Mutants of a minibinder against a putative nucleotidyltransferase

The target was a putative nucleotidyltransferase from Gammaproteobacteria.

Target sequence: MTSKSSENPAILKLRELLTKFPQIRLAVLFGSMASGKARPDSDIDVGVQADKELTSDERIAITEAIALAFNRAVDLVDLRTAGQPLLDQIVHNGIQVIGTRHQWGDLIYRNIMENEDFVPYQKRILEGRRRAWMNNS

Starting binder sequence: PSPEEQKQMAIQRFLEKAEGLFKRLYAEGRTVEQLLEIAEIAGGAFENHYNRNNPEKVTEKELREILAEMKRQIRALQ

Predicted starting complex, target first:
Amino acid sequence: MTSKSSENPAILKLRELLTKFPQIRLAVLFGSMASGKARPDSDIDVGVQADKELTSDERIAITEAIALAFNRAVDLVDLRTAGQPLLDQIVHNGIQVIGTRHQWGDLIYRNIMENEDFVPYQKRILEGRRRAWMNNS
Amino acid sequence: PSPEEQKQMAIQRFLEKAEGLFKRLYAEGRTVEQLLEIAEIAGGAFENHYNRNNPEKVTEKELREILAEMKRQIRALQ
Repeated sequence: MTSKSSENPAILKLRELLTKFPQIRLAVLFGSMASGKARPDSDIDVGVQADKELTSDERIAITEAIALAFNRAVDLVDLRTAGQPLLDQIVHNGIQVIGTRHQWGDLIYRNIMENEDFVPYQKRILEGRRRAWMNNS
Repeated sequence: PSPEEQKQMAIQRFLEKAEGLFKRLYAEGRTVEQLLEIAEIAGGAFENHYNRNNPEKVTEKELREILAEMKRQIRALQ
């Protein structure tokens, strides 16, 4: 049992490590390490966001730094390009490591607006208009 | 649609999608207090995003109404 909320030793270690990459504006620990269900051979799952999409060299450097520090395989996700359903899982189950309340809020907002599991709003509007016509008689 | 009508449609779309999120998070065990915090953050993010991309701004009154509606959505889950 090693995972905790914002006081998790993994969180503190990640924060110290990732602040050495000044381009990273937001970082989130997710997956089994965040939920407290990590096995000894589990990957460490980390999402990061910079001002621009990460280059290949940046992804390699960040991945290698995390792998060396944690002695685990690393699943590094660029939050800028993360799609659904992965983004939804990160927002719901992730623990913020680096970033402001505003940057976290932008990620939450993006998840809300990009979730395709919701009933399409457009279909509801069209059916409402149809019913209004029928009731207007 | 007019710029004001476009704004009201965007607000309604946001509120509908936010309600879906609150229902899922509540079902997964999040507390009403946690959902209210998420609502405050999400409402501010909607305002910032909308205002960056549109000449017709979300007013302070409209933001208060958006936040009030999300609180109602969350309380309805109890």

All structures and binding outcomes described here were predicted, with no laboratory measurement behind them.

The first mutant carried F46V in helix 2 of the binder, where phenylalanine rested against target Y109. Computed binding was essentially unchanged, and the starting design remained the running best. The binder shifted, with V46 still on Y109 and binder I41 now meeting target I108, which suggested that the aromatic ring was dispensable.

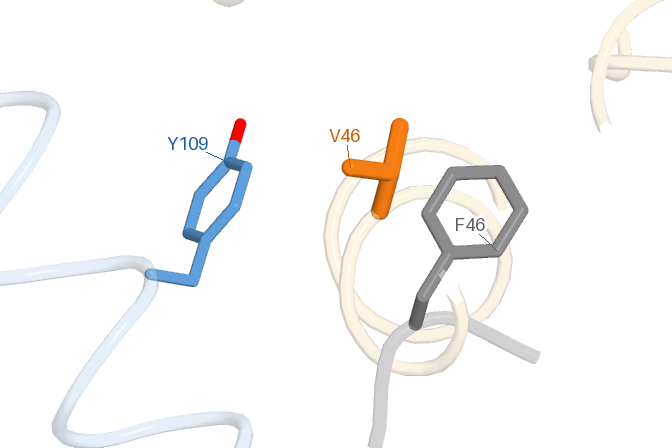
F46V beside target Y109, with the old side chain in gray, the new one in orange and the target in blue. Each close-up shows one of several predicted models, with close polar atoms joined by dashes; some don't hold up in repeat predictions, and the text doesn't count them.

E28D shortened an acidic side chain in helix 1 that only grazed target H92. The mutant was about level with the running best and was not kept. D28 was just as peripheral, and a new salt bridge between binder R13 and target E116 brought no evident benefit.

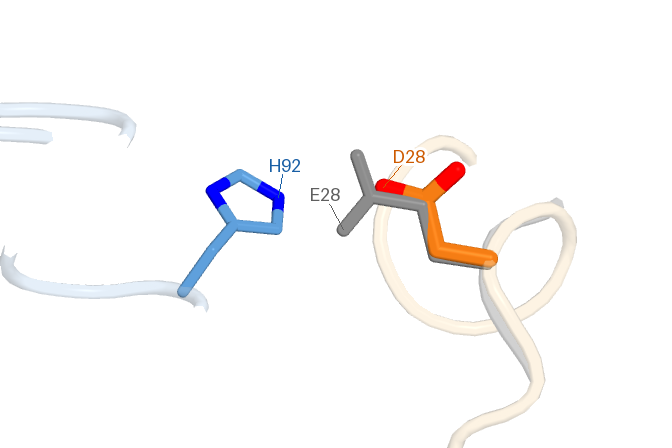
E28D beside target H92.

E16L put leucine in place of a helix 1 glutamate that lay against target Y121. Computed binding held steady, and the glutamate stayed. In an altered pose, L16 met target Q122 and I125, apparently trading one contact for others of similar worth.

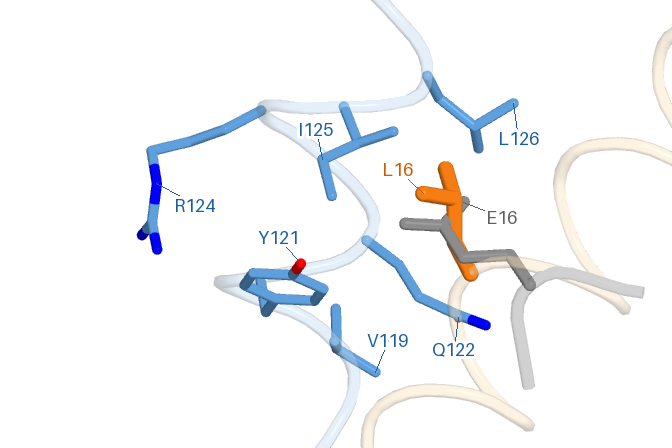
E16L with target Y121, Q122 and I125.

A18W placed tryptophan at a helix 1 alanine that just reached target I112. This mutant greatly underperformed in silico and was dropped. It could not be placed reliably on the target; plausibly, the large indole ring found no room near I112.

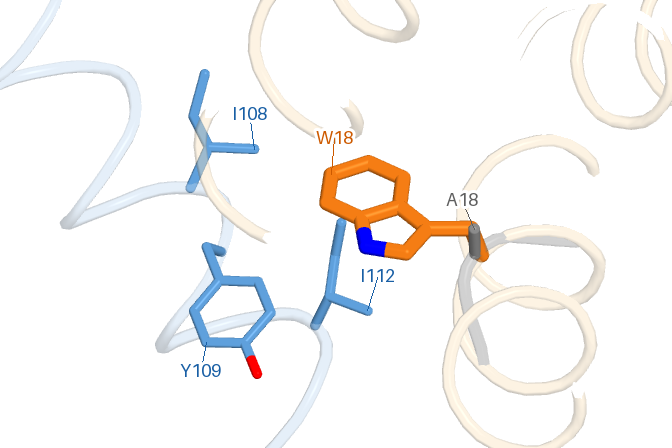
A18W laid onto the earlier design's pose, with target I108, Y109 and I112.

R30H and H49W were made together. Binder R30, in a loop, had hydrogen-bonded to the backbone of target H92, while H49 in helix 2 had leaned on target Y109. The pair was inferior by the score and was not retained. Its binding mode was uncertain, so neither mutation could be singled out.

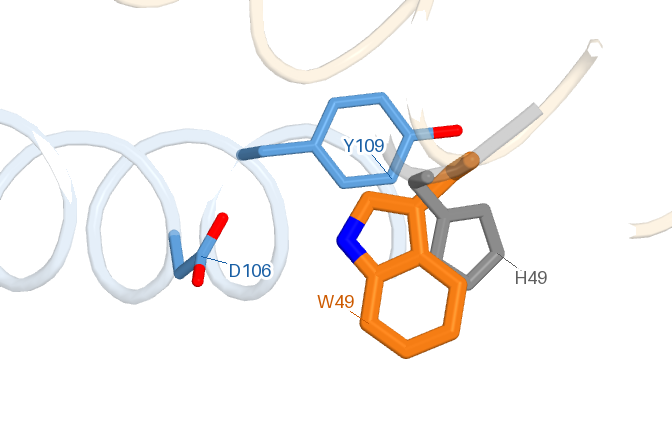
H49W with target D106 and Y109.

R13M and F46A changed a helix 1 arginine touching target M113 and the helix 2 phenylalanine on target Y109. The mutant performed about as well as the starting design, which stayed in place. Each new residue kept its predecessor's partner, again suggesting that binder position 46 needed little bulk.

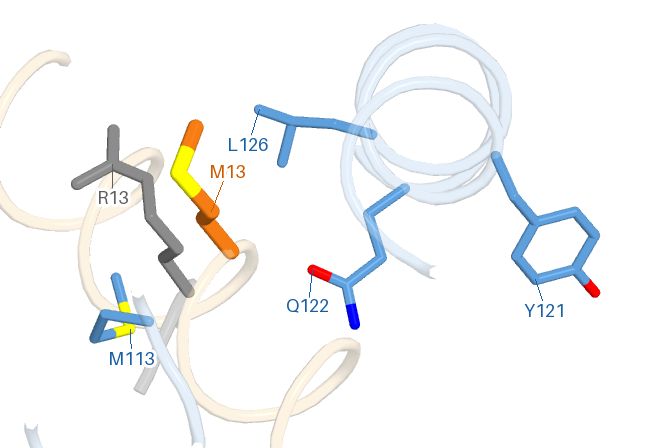
R13M with target M113, Y121, Q122 and L126.

R24S replaced a helix 1 arginine that formed a salt bridge with target D88 and lay against target F118. Computed binding went up, and this mutant became the running best. The binder repositioned, with S24 touching target H92 and hydrogen-bonding to it. A short hydroxyl side chain may have let the helix settle beside the histidine, outweighing the lost salt bridge.

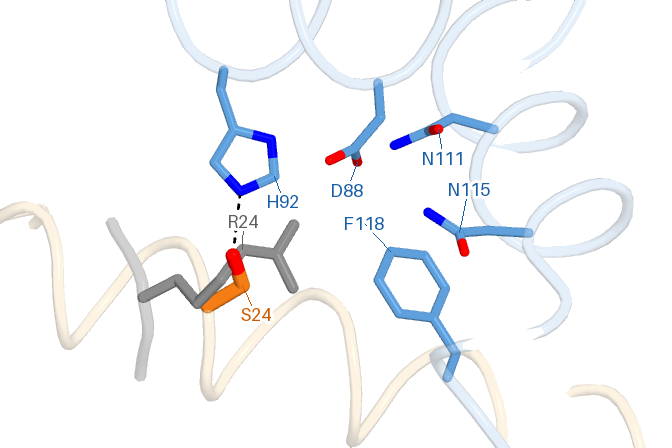
R24S with target D88, H92 and F118.

S24L exchanged that serine, the hydrogen-bond partner of target H92, for leucine. The result was far inferior by the score, so serine was kept. The pose moved, L24 contacted target F118, and binder A18 lost its packing against target I112. Arginine and leucine had both reached toward F118 and both trailed serine, implying that a small polar group directed at H92 suited this position better.

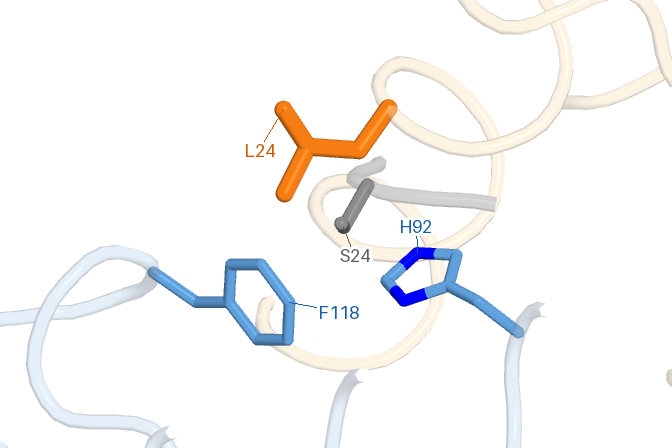
S24L with target H92 and F118.

F14N and L21H made two helix 1 residues polar: F14 had spanned target Y109, I112 and M113, and L21 had also contacted I112. Computed binding went down sharply, and both mutations were discarded. No dependable pose emerged. Loss of hydrophobic cover around I112 was a likely cause, although each mutation's share was unknown.

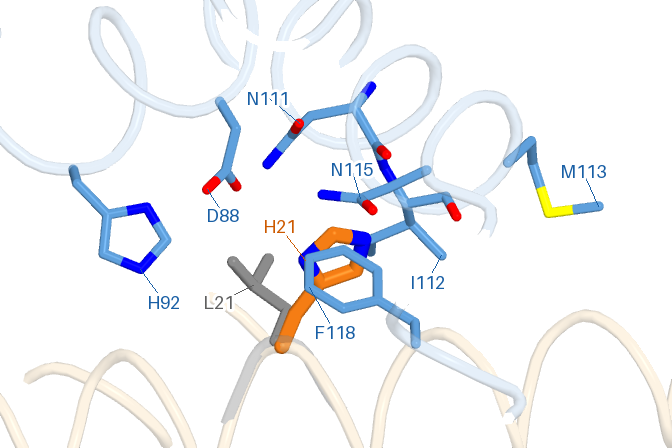
L21H laid onto the earlier design's pose, with target H92, I112 and F118.

R13T and R30K altered the helix 1 arginine on target M113 and the loop arginine bonded to the backbone of target H92. This mutant outperformed the running best in silico, and both mutations were carried forward with R24S. T13 and K30 only brushed those partners, while binder K17 gained a hydrogen bond to the M113 backbone. That bond may have helped, but the gain could not be assigned to either mutation.

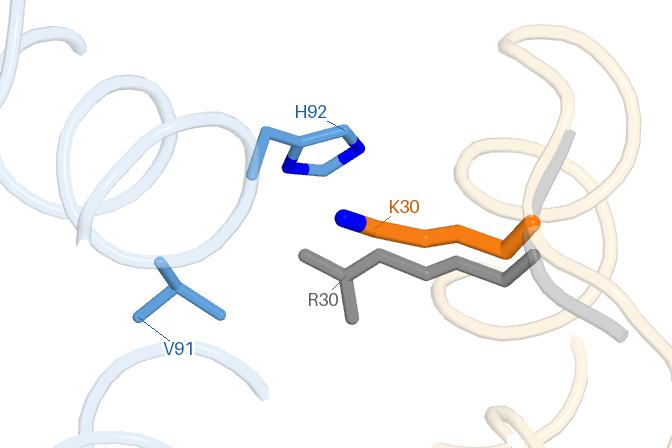
R30K with target V91 and H92.

E28Y introduced tyrosine at the helix 1 glutamate, which by then rested on target H92. The mutant was superior by the score and took over as the running best. Y28 covered target H92 and N93, although binder K17 lost its hydrogen bond to the backbone of target M113. The broad ring probably offered packing surface that neither glutamate nor the earlier aspartate could supply.

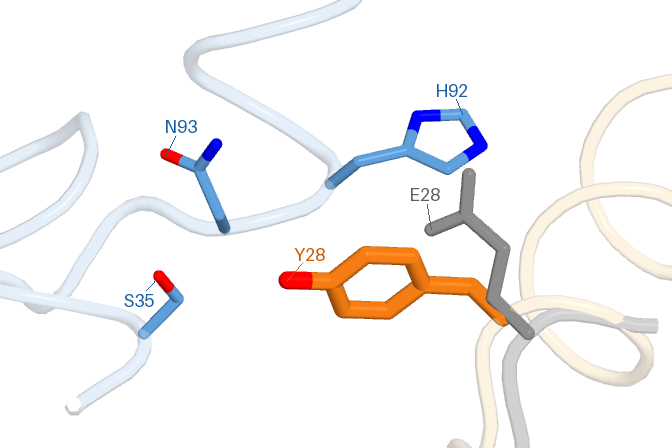
E28Y with target S35, H92 and N93.

A45Y and H49V changed two helix 2 residues that both sat against target Y109. Computed binding went down steeply, and the pair was rejected. The model gave no trustworthy arrangement of the complex. Crowding by the new tyrosine was one possibility, but removal of the histidine could also have contributed.

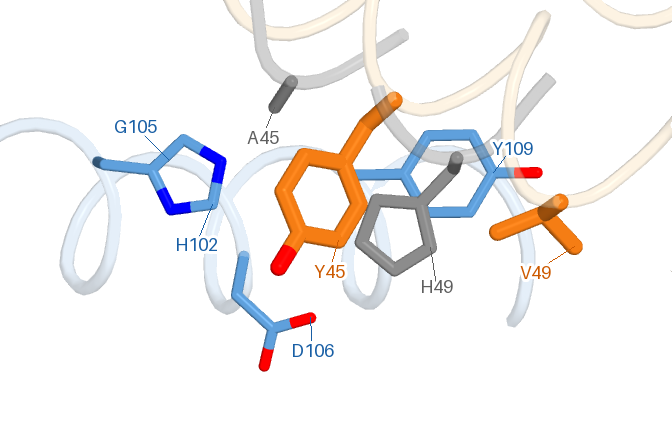
A45Y and H49V with target H102, G105, D106 and Y109.

A45K changed only the alanine facing target Y109. The mutant underperformed in silico by a wide margin, and alanine was retained. Its placement on the target was unresolved. Taken with the tyrosine-containing pair, this suggested that helix 2 passed too close to the target to accommodate a large side chain here.

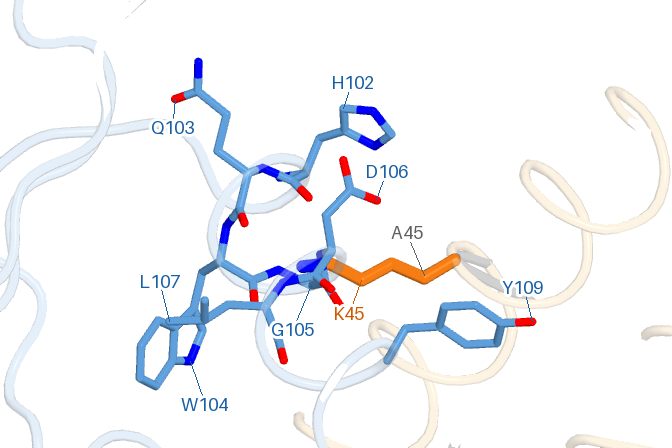
A45K laid onto the earlier design's pose, with target G105, D106 and Y109.

K17M and L25T were combined in helix 1. K17 had stretched across target I112, M113 and F118 and hydrogen-bonded to the backbone of target N115, while L25 had touched target H92. By the score, the mutant was greatly inferior, and it was set aside. M17, unable to donate that bond, met target M113, F118, Y121 and Q122, and T25 touched and hydrogen-bonded to H92. As the binder moved, its A45 reached target G105 and its N48 bonded to target H102, but its F14 left I112 and M113 and its I38 left target I108. The new contacts apparently did not repay the lost hydrophobic packing, and either mutation could have driven the shift.

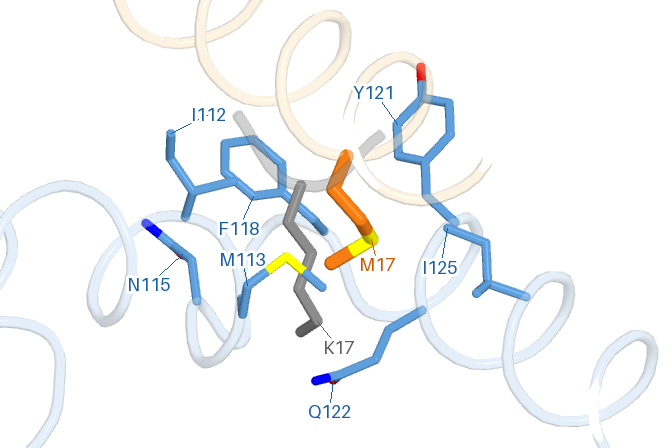
K17M with target I112, M113, N115, F118, Y121 and Q122.

Y28H substituted a smaller ring for the helix 1 tyrosine lying over target H92 and N93. Computed binding went down, so tyrosine stayed. H28 kept the contact with H92 but not with N93, supporting the idea that tyrosine's longer reach mattered.

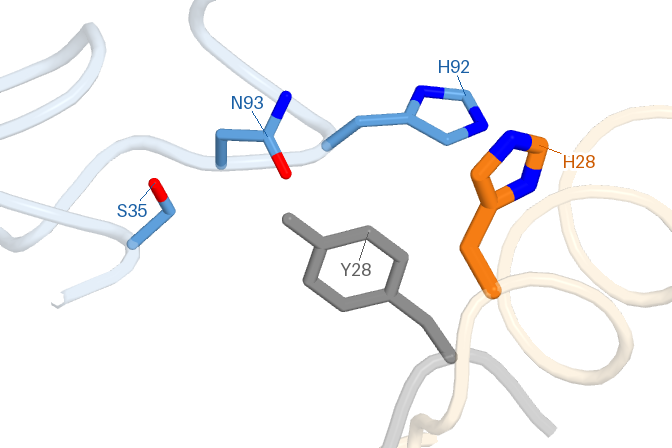
Y28H with target S35, H92 and N93.

L21S put serine at the helix 1 leucine nestled against target I112 and F118. The mutant heavily underperformed the running best in silico and was not adopted. S21 scarcely reached I112, and the pose changed. Binder K17 lost its bond to the backbone of target N115, and binder E40 lost a salt bridge to target R101, although binder E37 gained packing there. Leucine thus appeared to be a hydrophobic anchor that held the wider interface in register.

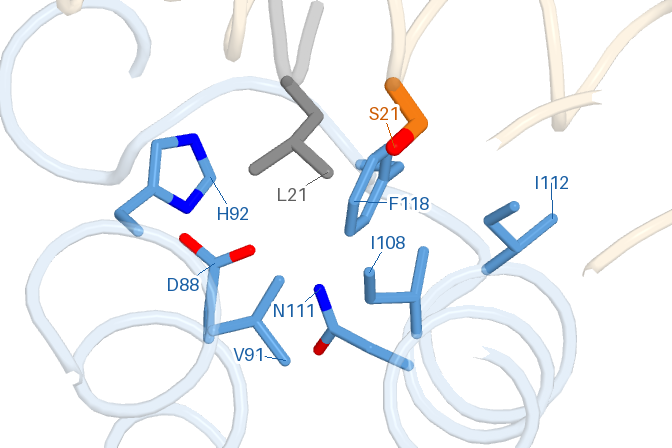
L21S with target H92, I108, I112 and F118.

F14I and E37I replaced the helix 1 phenylalanine on target Y109, I112 and M113 and a helix 2 glutamate salt-bridged to target R101. Computed binding went far down, leaving the running best unchanged. I14 held Y109 and I112 but missed M113, and I37 had no charge to pair with R101, which it hardly contacted. Either loss, or both, could have explained the decline.

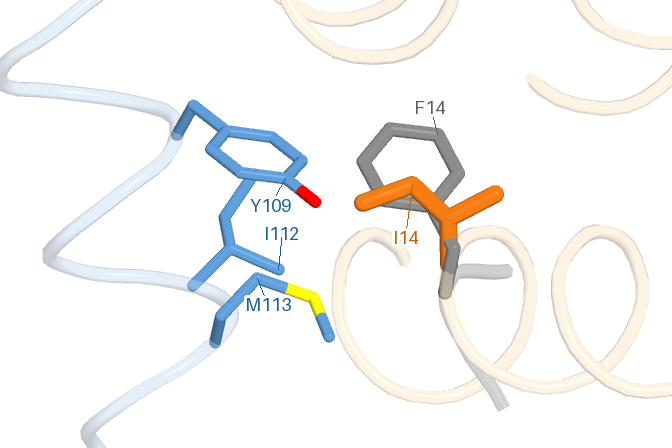
F14I with target Y109, I112 and M113.

The best design overall carried R13T, R24S, E28Y and R30K. It far outperformed the starting design in silico, and its interface was predicted with confidence.

Final binder sequence: PSPEEQKQMAIQTFLEKAEGLFKSLYAYGKTVEQLLEIAEIAGGAFENHYNRNNPEKVTEKELREILAEMKRQIRALQ

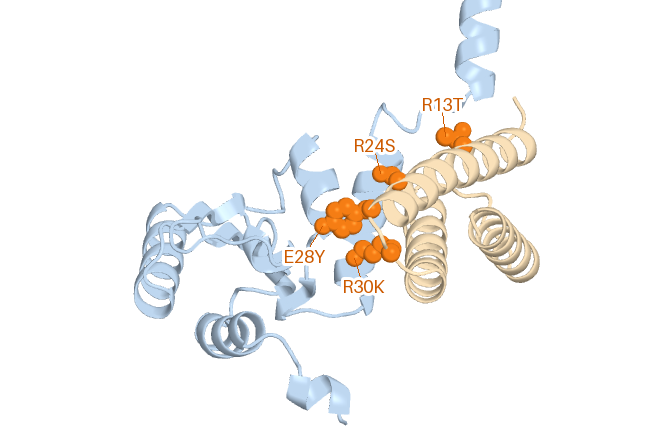
The whole final complex, with the target in pale blue, the binder in pale orange and side chains that differ from the start as orange spheres.

The predictions favored a binder that covered the target's hydrophobic patch of Y109, I112, M113 and F118 with F14, K17 and L21 of helix 1. The case for a sizeable nonpolar side chain was clearest at position 21, which was mutated alone. Support for an aromatic ring at 14, and for a lysine at 17 able to bond to the backbone of target N115, came only from contacts and double mutants. Around target H92, the preferred binder residues were a small hydrogen-bonding serine at 24 and a tyrosine at 28 that also reached target N93, with L25 packed alongside.

On helix 2, the favored design kept a small residue at 45 facing target Y109 and set I38 and I41 against target I108 and G105, respectively. Its acidic E37 and E40 paired with target R101, although neither was tested alone. Binder positions 13, 16 and 46 tolerated change. The predictions argued against bulky side chains at binder positions 18, 24 and 45, polar ones at 21, and shrinking the ring at 28.